Designing a minibinder against a carp immunoglobulin V-set domain

The target comes from an immunoglobulin V-set domain-containing protein of Cyprinus carpio carpio: MEGESVTLNTDVTEIHKHDDILWKYGAEKSLIAKINQETGNSSTYDVPDGRFRDRLKLDDQTGSLTITNITTQHAGLYEVKIAAAKLSSKTFILSVFQRGQCLE

The starting binder has 89 residues: SEKKDFYDQIENIFDIVLQVIRENDDDLTDEQKKEIKFIKKILKFTLENFDFSDDGDRRFPRKVIRAIMKTLAKFLGGKNVQIIFILND

The site centres on the target strand from Ser89 to Gln98. Binder residues 80 to 88 run alongside it, pairing through backbone hydrogen bonds, while the binder's first helix lies across target Leu77, Ser95 and Phe97. All structures and outcomes here are computed predictions, and no affinity has been measured. Each step makes substitutions in the best binder so far, the incumbent, and is judged against it.

Step 1. Does the asparagine 88 to leucine variant gain or lose affinity for the target?

Result: Neither; predicted affinity is about the same, and the starting design stays. At the end of the binder strand, Asn88 hydrogen bonds to the backbone of target Glu4 and Ile70. In a shifted pose, leucine trades those bonds for packing against the same residues and target Thr71 and Val96, apparently an even exchange.

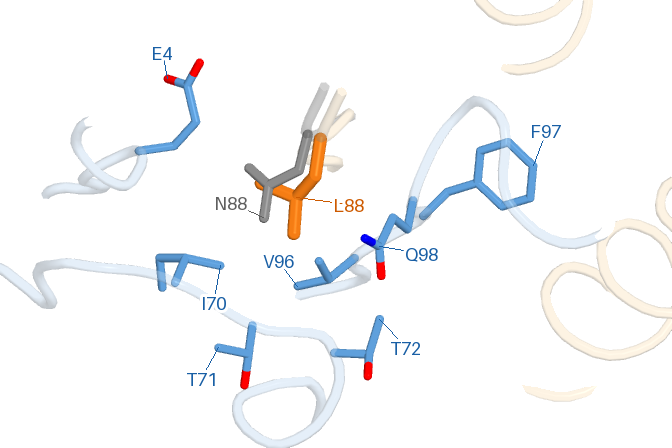
Asparagine 88 (gray) to leucine (orange), with target residues including Glu4, Ile70 and Val96 in blue. The close-ups each come from a single predicted structure, whose polar contacts are dashed; the discussion ignores those that don't recur across predictions.

Step 2. Briefly: what do glutamine 9 to asparagine, valine 17 to alanine and aspartate 89 to tyrosine do to binding?

Result: They greatly impair predicted binding and are dropped. Binder Gln9 had bonded to the backbone of target Val96, Val17 had grazed target Ile93, and Asp89 had formed a salt bridge with target Arg99. The variant cannot be placed reliably on the target, so the cause remains open.

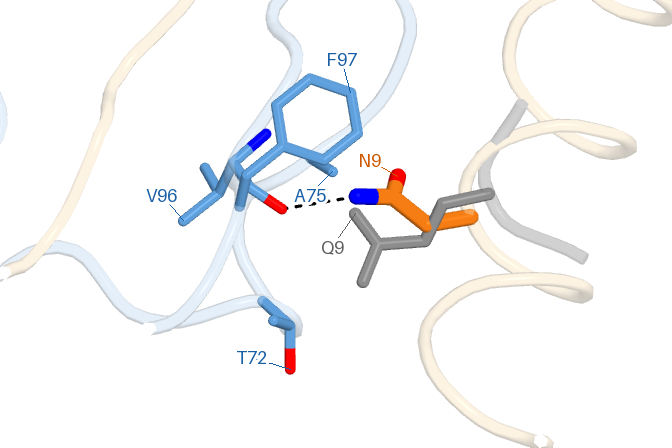
Glutamine 9 to asparagine, with target Thr72, Val96 and Phe97.

Step 3. If we changed glutamine 9 to valine and aspartate 55 to lysine, would binding suffer?

Result: No, predicted binding would actually improve, and this becomes the incumbent. The pose shifts, and binder position 9 gives up its hydrogen bond for light contact with target Ser95, Val96 and Phe97. Binder loop residue 55 has no steady contact in either form. A small nonpolar side chain may suit the surface near target Phe97, but neither substitution is tested alone.

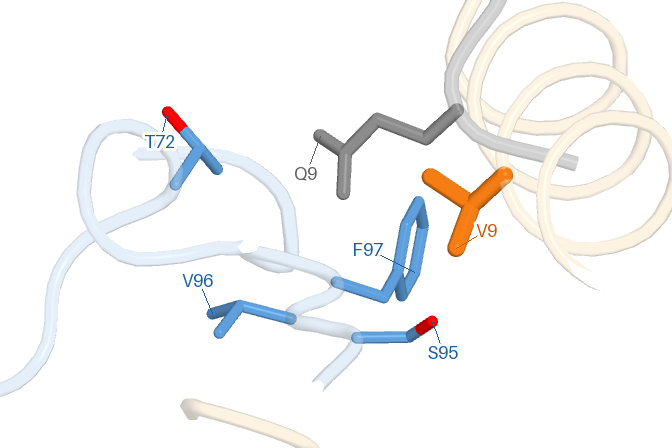
Glutamine 9 to valine, with target Ser95, Val96 and Phe97.

Step 4. Does phenylalanine 85 to asparagine make this a better binder?

Result: No, a far worse one by prediction, so Phe85 stays. Its ring extends from the binder strand onto target Ser95 and Phe97. The variant has no dependable pose, probably because a short polar amide cannot replace that broad nonpolar surface.

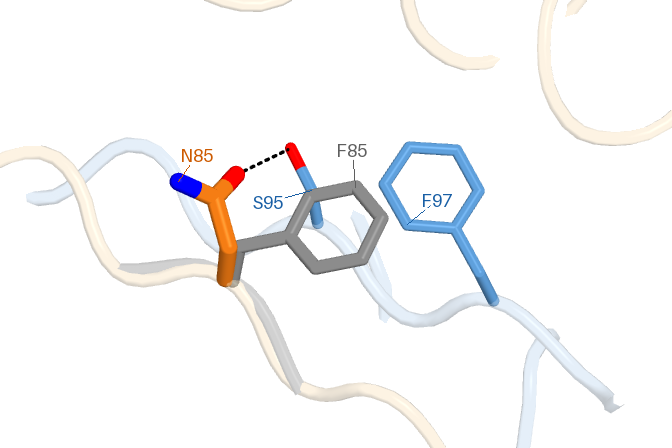
Phenylalanine 85 to asparagine, with target Ser95 and Phe97.

Step 5. Can you tell me whether isoleucine 84 to alanine damages the interface?

Result: Yes, binding is expected to suffer severely, and Ile84 stays. It rests on target Val6 and Leu94 while its backbone pairs with target Ile93 and Ser95. Alanine could make the same backbone bonds, yet no reliable complex emerges, suggesting that the pairing needs side-chain support.

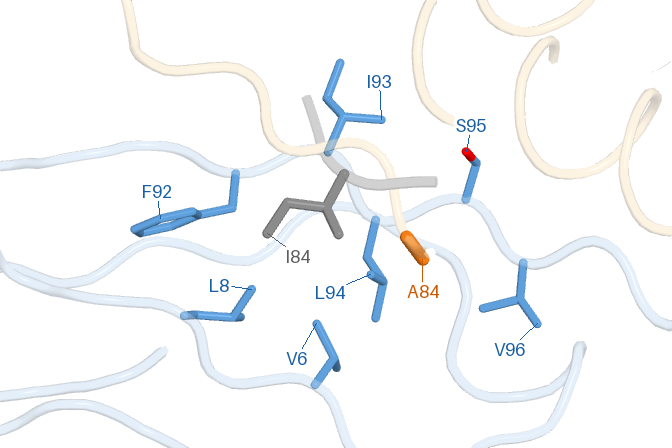
Isoleucine 84 to alanine, with target Val6, Ile93, Leu94 and Ser95.

Step 6. Is affinity gained or lost with aspartate 5 to asparagine, isoleucine 86 to leucine and leucine 87 to asparagine?

Result: Predicted affinity falls, and the incumbent stands. Binder position 5 brushes target Phe97 either way. Leu86 keeps the backbone bonds but loses isoleucine's packing on target Val6 and Val96, and Asn87 only grazes target Phe97 and Arg99, where leucine had packed. Thinner packing along the strand is a plausible cause.

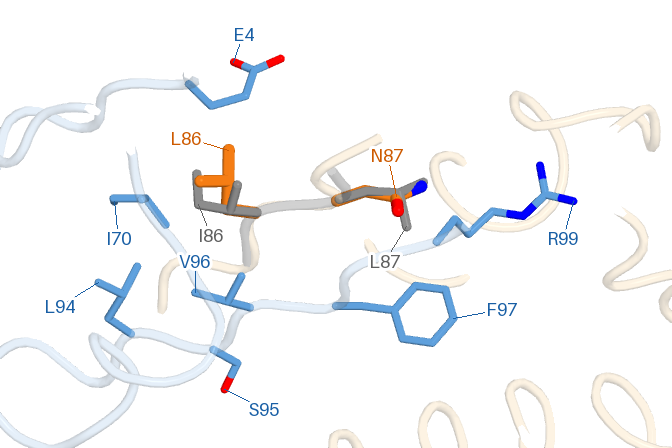
Isoleucine 86 to leucine and leucine 87 to asparagine, with target Val96, Phe97 and Arg99.

Step 7. Briefly: how do isoleucine 16 to valine, valine 17 to phenylalanine and asparagine 80 to proline affect binding?

Result: They sharply impair predicted binding and are discarded. Binder Ile16 and, faintly, Val17 had touched target Ile93, while Asn80 had paired with the backbone of target Thr91. Proline lacks a backbone amide hydrogen and could disturb that pairing, but there is no trustworthy pose in which to check.

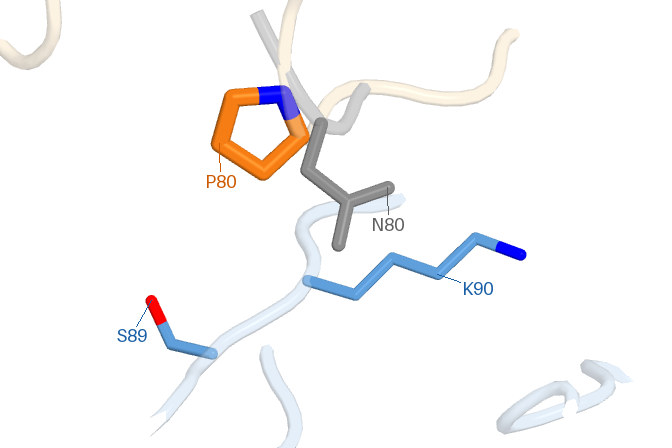
Asparagine 80 to proline, with target Ser89 and Lys90.

Step 8. If we changed phenylalanine 85 to methionine, would binding suffer?

Result: Yes, modelled binding would suffer greatly, so the incumbent remains. Methionine still reaches target Phe97 but loses Ser95, and binder Leu87 no longer packs against target Arg99. Since asparagine also fares badly, this position seems to need the ring's shape as well as its hydrophobicity.

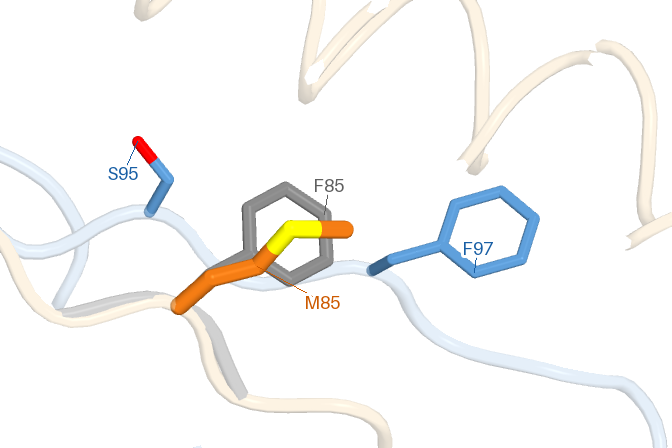
Phenylalanine 85 to methionine, with target Ser95 and Phe97.

Step 9. Do valine 9 to isoleucine, glutamine 19 to arginine and asparagine 88 to glutamate make a better binder?

Result: No, it is predicted to be much worse, and none is kept. Binder Val9 had touched the target lightly, Gln19 had no steady contact, and Asn88 had hydrogen bonded to target Ile70 and Gln98. Glutamate might be repelled by target Glu4, although without a credible pose this is conjecture.

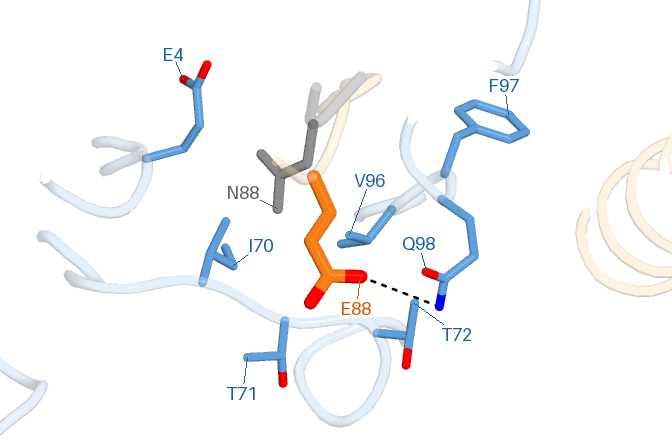
Asparagine 88 to glutamate, with target Glu4, Ile70 and Gln98.

Step 10. Can you tell me whether asparagine 88 to tyrosine damages the interface?

Result: Yes, predicted binding suffers, and tyrosine is dropped. It lies against target Glu4, Val96 and Gln98 but forfeits the hydrogen bonds to Ile70 and Gln98. Binder Ile84 and Ile86 also lose some packing. A spot that accepts leucine may find the ring too bulky.

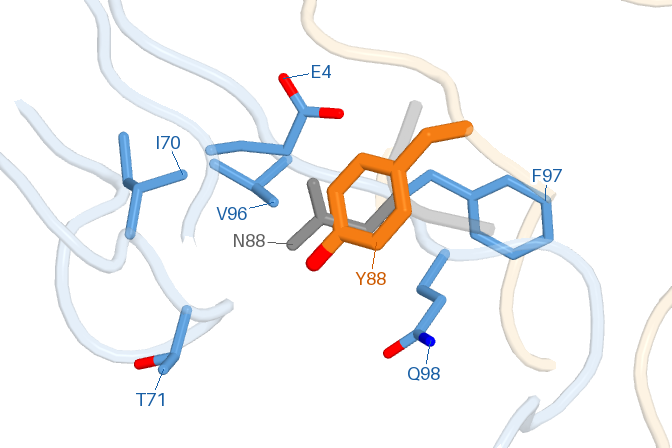
Asparagine 88 to tyrosine, with target Glu4, Val96 and Gln98.

Step 11. Is affinity gained or lost with aspartate 5 to arginine, isoleucine 16 to aspartate and asparagine 88 to leucine?

Result: Predicted affinity rises greatly, giving a new incumbent. Where binder Asp5 only grazed target Phe97, the longer arginine packs against target Phe97 and Gln101 and bonds to the backbone of Gln98 and Gln101. Binder Asp16 keeps contact with target Ile93 and adds Leu77, while binder Leu88 nestles among target Glu4, Ile70, Val96 and Gln98. Binder Glu23 also gains a salt bridge to target Lys29. Leucine alone was neutral earlier, so a better seated helix may explain the gain, but the credit belongs to the set.

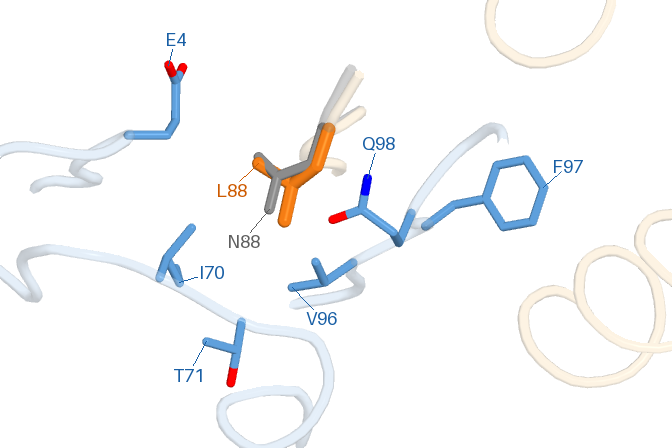
Asparagine 88 to leucine, with target Glu4, Ile70, Val96 and Gln98.

Step 12. Briefly: what do isoleucine 84 to methionine and phenylalanine 85 to tyrosine do to binding?

Result: They badly impair computed binding, and both are dropped. Met84 packs against target Leu8 and Phe92 instead of Leu94. Tyr85 keeps phenylalanine's partners, but binder Glu2 and Arg5 lose contact with target Phe97. Either the flexible methionine or the added hydroxyl could be unsettling the fit.

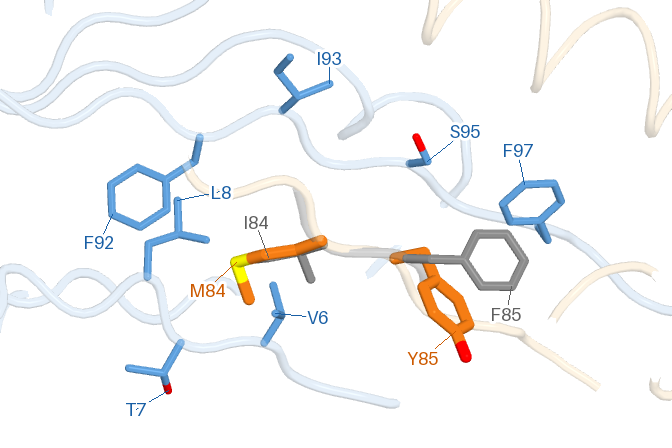
Isoleucine 84 to methionine and phenylalanine 85 to tyrosine, with target Leu8, Phe92, Ser95 and Phe97.

Step 13. If we changed arginine 5 to phenylalanine and isoleucine 86 to valine, would binding suffer?

Result: Yes, predicted binding would suffer heavily, so the incumbent holds. Phe5 touches target Phe97 and Gln98, but its ring cannot supply arginine's hydrogen bonds. The shorter Val86 keeps target Val96 and loses Val6. Both losses may matter.

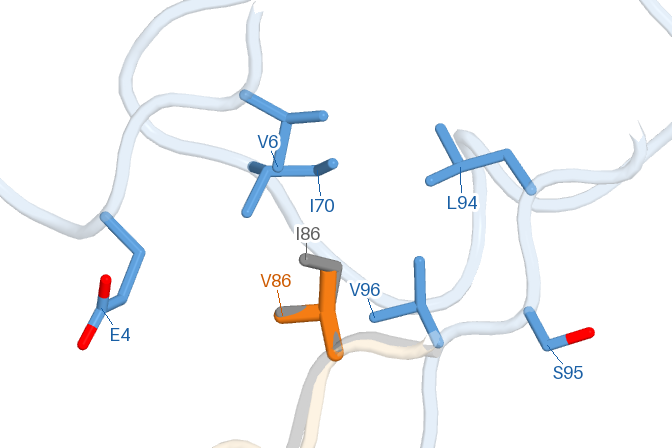
Isoleucine 86 to valine, with target Val6 and Val96.

Step 14. Does arginine 62 to isoleucine make this a better binder?

Result: Yes, by prediction it does, and it becomes the incumbent. Arg62, in the binder's third helix, had no steady target contact. Isoleucine settles against target Phe97, and binder Ile65 joins it. The gain probably comes from covering that ring with nonpolar side chains, and perhaps from removing a positive charge that lay near target Arg99 in the starting design.

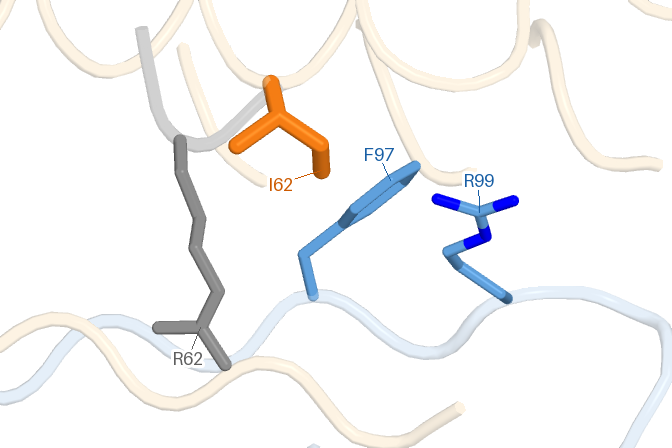
Arginine 62 to isoleucine, with target Phe97 and Arg99.

Step 15. Can you tell me whether aspartate 16 to glutamate and isoleucine 65 to leucine damage the interface?

Result: Yes, binding is expected to suffer greatly, and neither is kept. Glu16 meets target Gly76, Leu77 and Ile93 just as aspartate did. Leu65, however, loses target Phe97, as does binder Val9. Uncovering that ring may be the cost, though the substitutions are not separated.

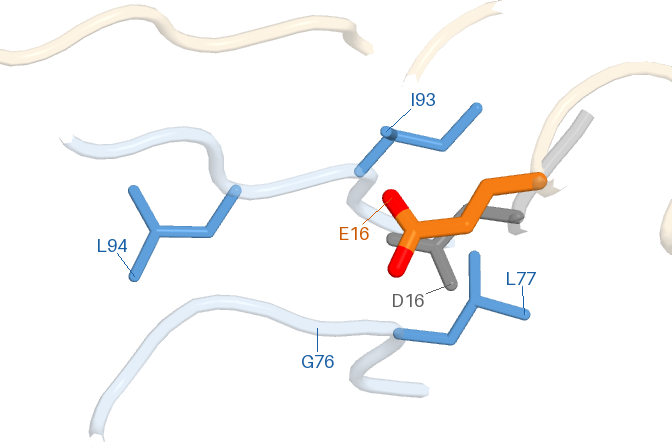
Aspartate 16 to glutamate, with target Gly76, Leu77 and Ile93.

Step 16. Is affinity gained or lost with valine 9 to leucine, glutamine 19 to glutamate and leucine 88 to tryptophan?

Result: Predicted affinity drops steeply, leaving the incumbent in place. Leu9 adds target Ser95 to its contact with Phe97, Glu19 stays on target Leu77, and Trp88 gains target Met1 and Ile70 while losing Thr71. Binder Arg5 and Asp16 lose some packing, but the contacts do not clearly explain so large a fall.

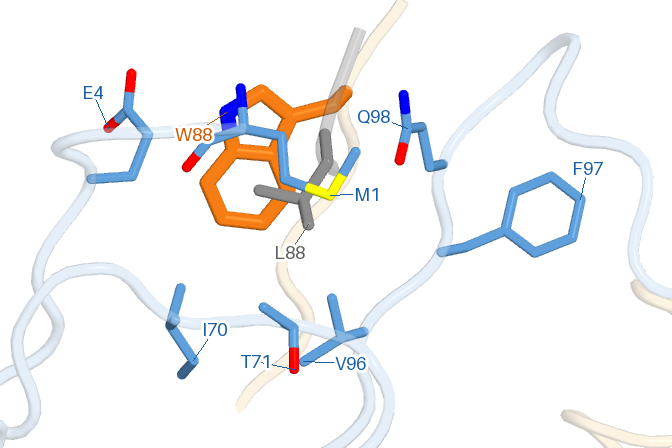
Leucine 88 to tryptophan, with target Met1, Glu4, Ile70 and Thr71.

Step 17. Briefly: what does glutamate 2 to leucine do to binding?

Result: It has essentially no predicted effect, so Glu2 stays. This residue, at the start of the binder's first helix, exchanges a hydrogen bond to the backbone of target Gly100 for packing on Phe97 and Arg99. Binder Arg5 and Phe85 lose some contact, which may cancel any benefit.

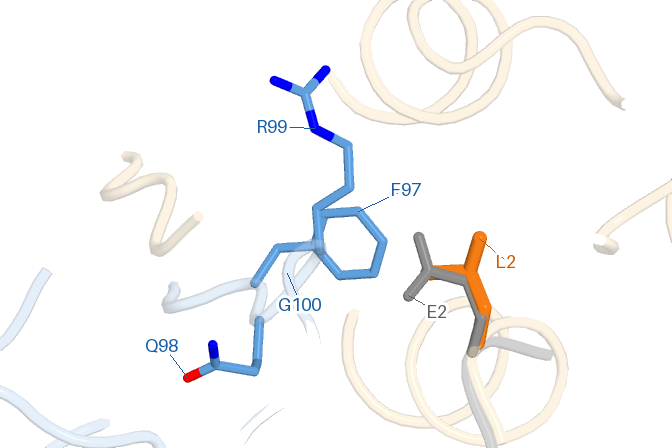
Glutamate 2 to leucine, with target Phe97, Arg99 and Gly100.

Step 18. If we changed aspartate 89 to glutamine, would binding suffer?

Result: No, predicted binding would hold steady, and the incumbent is retained. The binder's terminal residue swaps its salt bridge with target Arg99 for a backbone hydrogen bond to target Gln98, suggesting that the charge pair is replaceable.

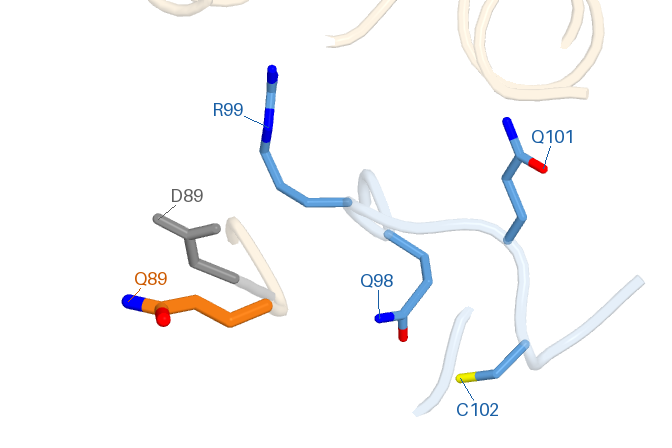
Aspartate 89 to glutamine, with target Gln98 and Arg99.

The best design overall comes from step 14 and is predicted to bind far better than the start. It carries Arg5, Val9, Asp16, Lys55, Ile62 and Leu88: SEKKRFYDVIENIFDDVLQVIRENDDDLTDEQKKEIKFIKKILKFTLENFDFSDKGDRRFPIKVIRAIMKTLAKFLGGKNVQIIFILLD

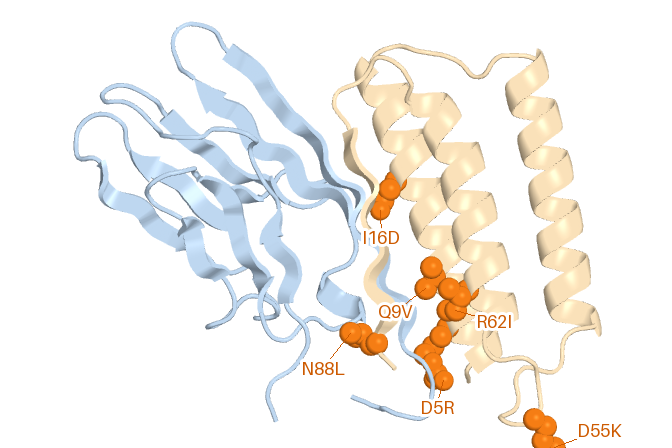
The final complex, with the target pale blue, the binder pale orange and side chains that differ from the start as orange spheres.

What, then, does this target want? The predictions favor a binder strand paired along target Thr91 to Arg99 and supported by closely fitting nonpolar side chains. Binder Ile84 and Ile86 face target Val6, Leu94 and Val96, while binder Phe85 and Leu87 face target Phe97. The evidence is most direct for Ile84 and Phe85.

They also favor surrounding target Phe97 from the binder's helices. Isoleucine at 62 helps on its own, with Ile65 packing beside it. A hydrogen-bonding arginine at 5, a small valine at 9 and, farther along the helix, aspartate at 16 are supported only in combinations. Binder position 88 accepts asparagine or leucine, and positions 2 and 89 show some freedom.

The predictions disfavor alanine at binder position 84, loss of the ring at 85 and tyrosine at 88. Glutamate or tryptophan at 88 and proline at 80 are suspect, though tried only alongside other substitutions. Even conservative swaps at 65, 84, 85 and 86 appear in variants predicted to bind worse, so side-chain shape seems to matter here along with hydrophobicity.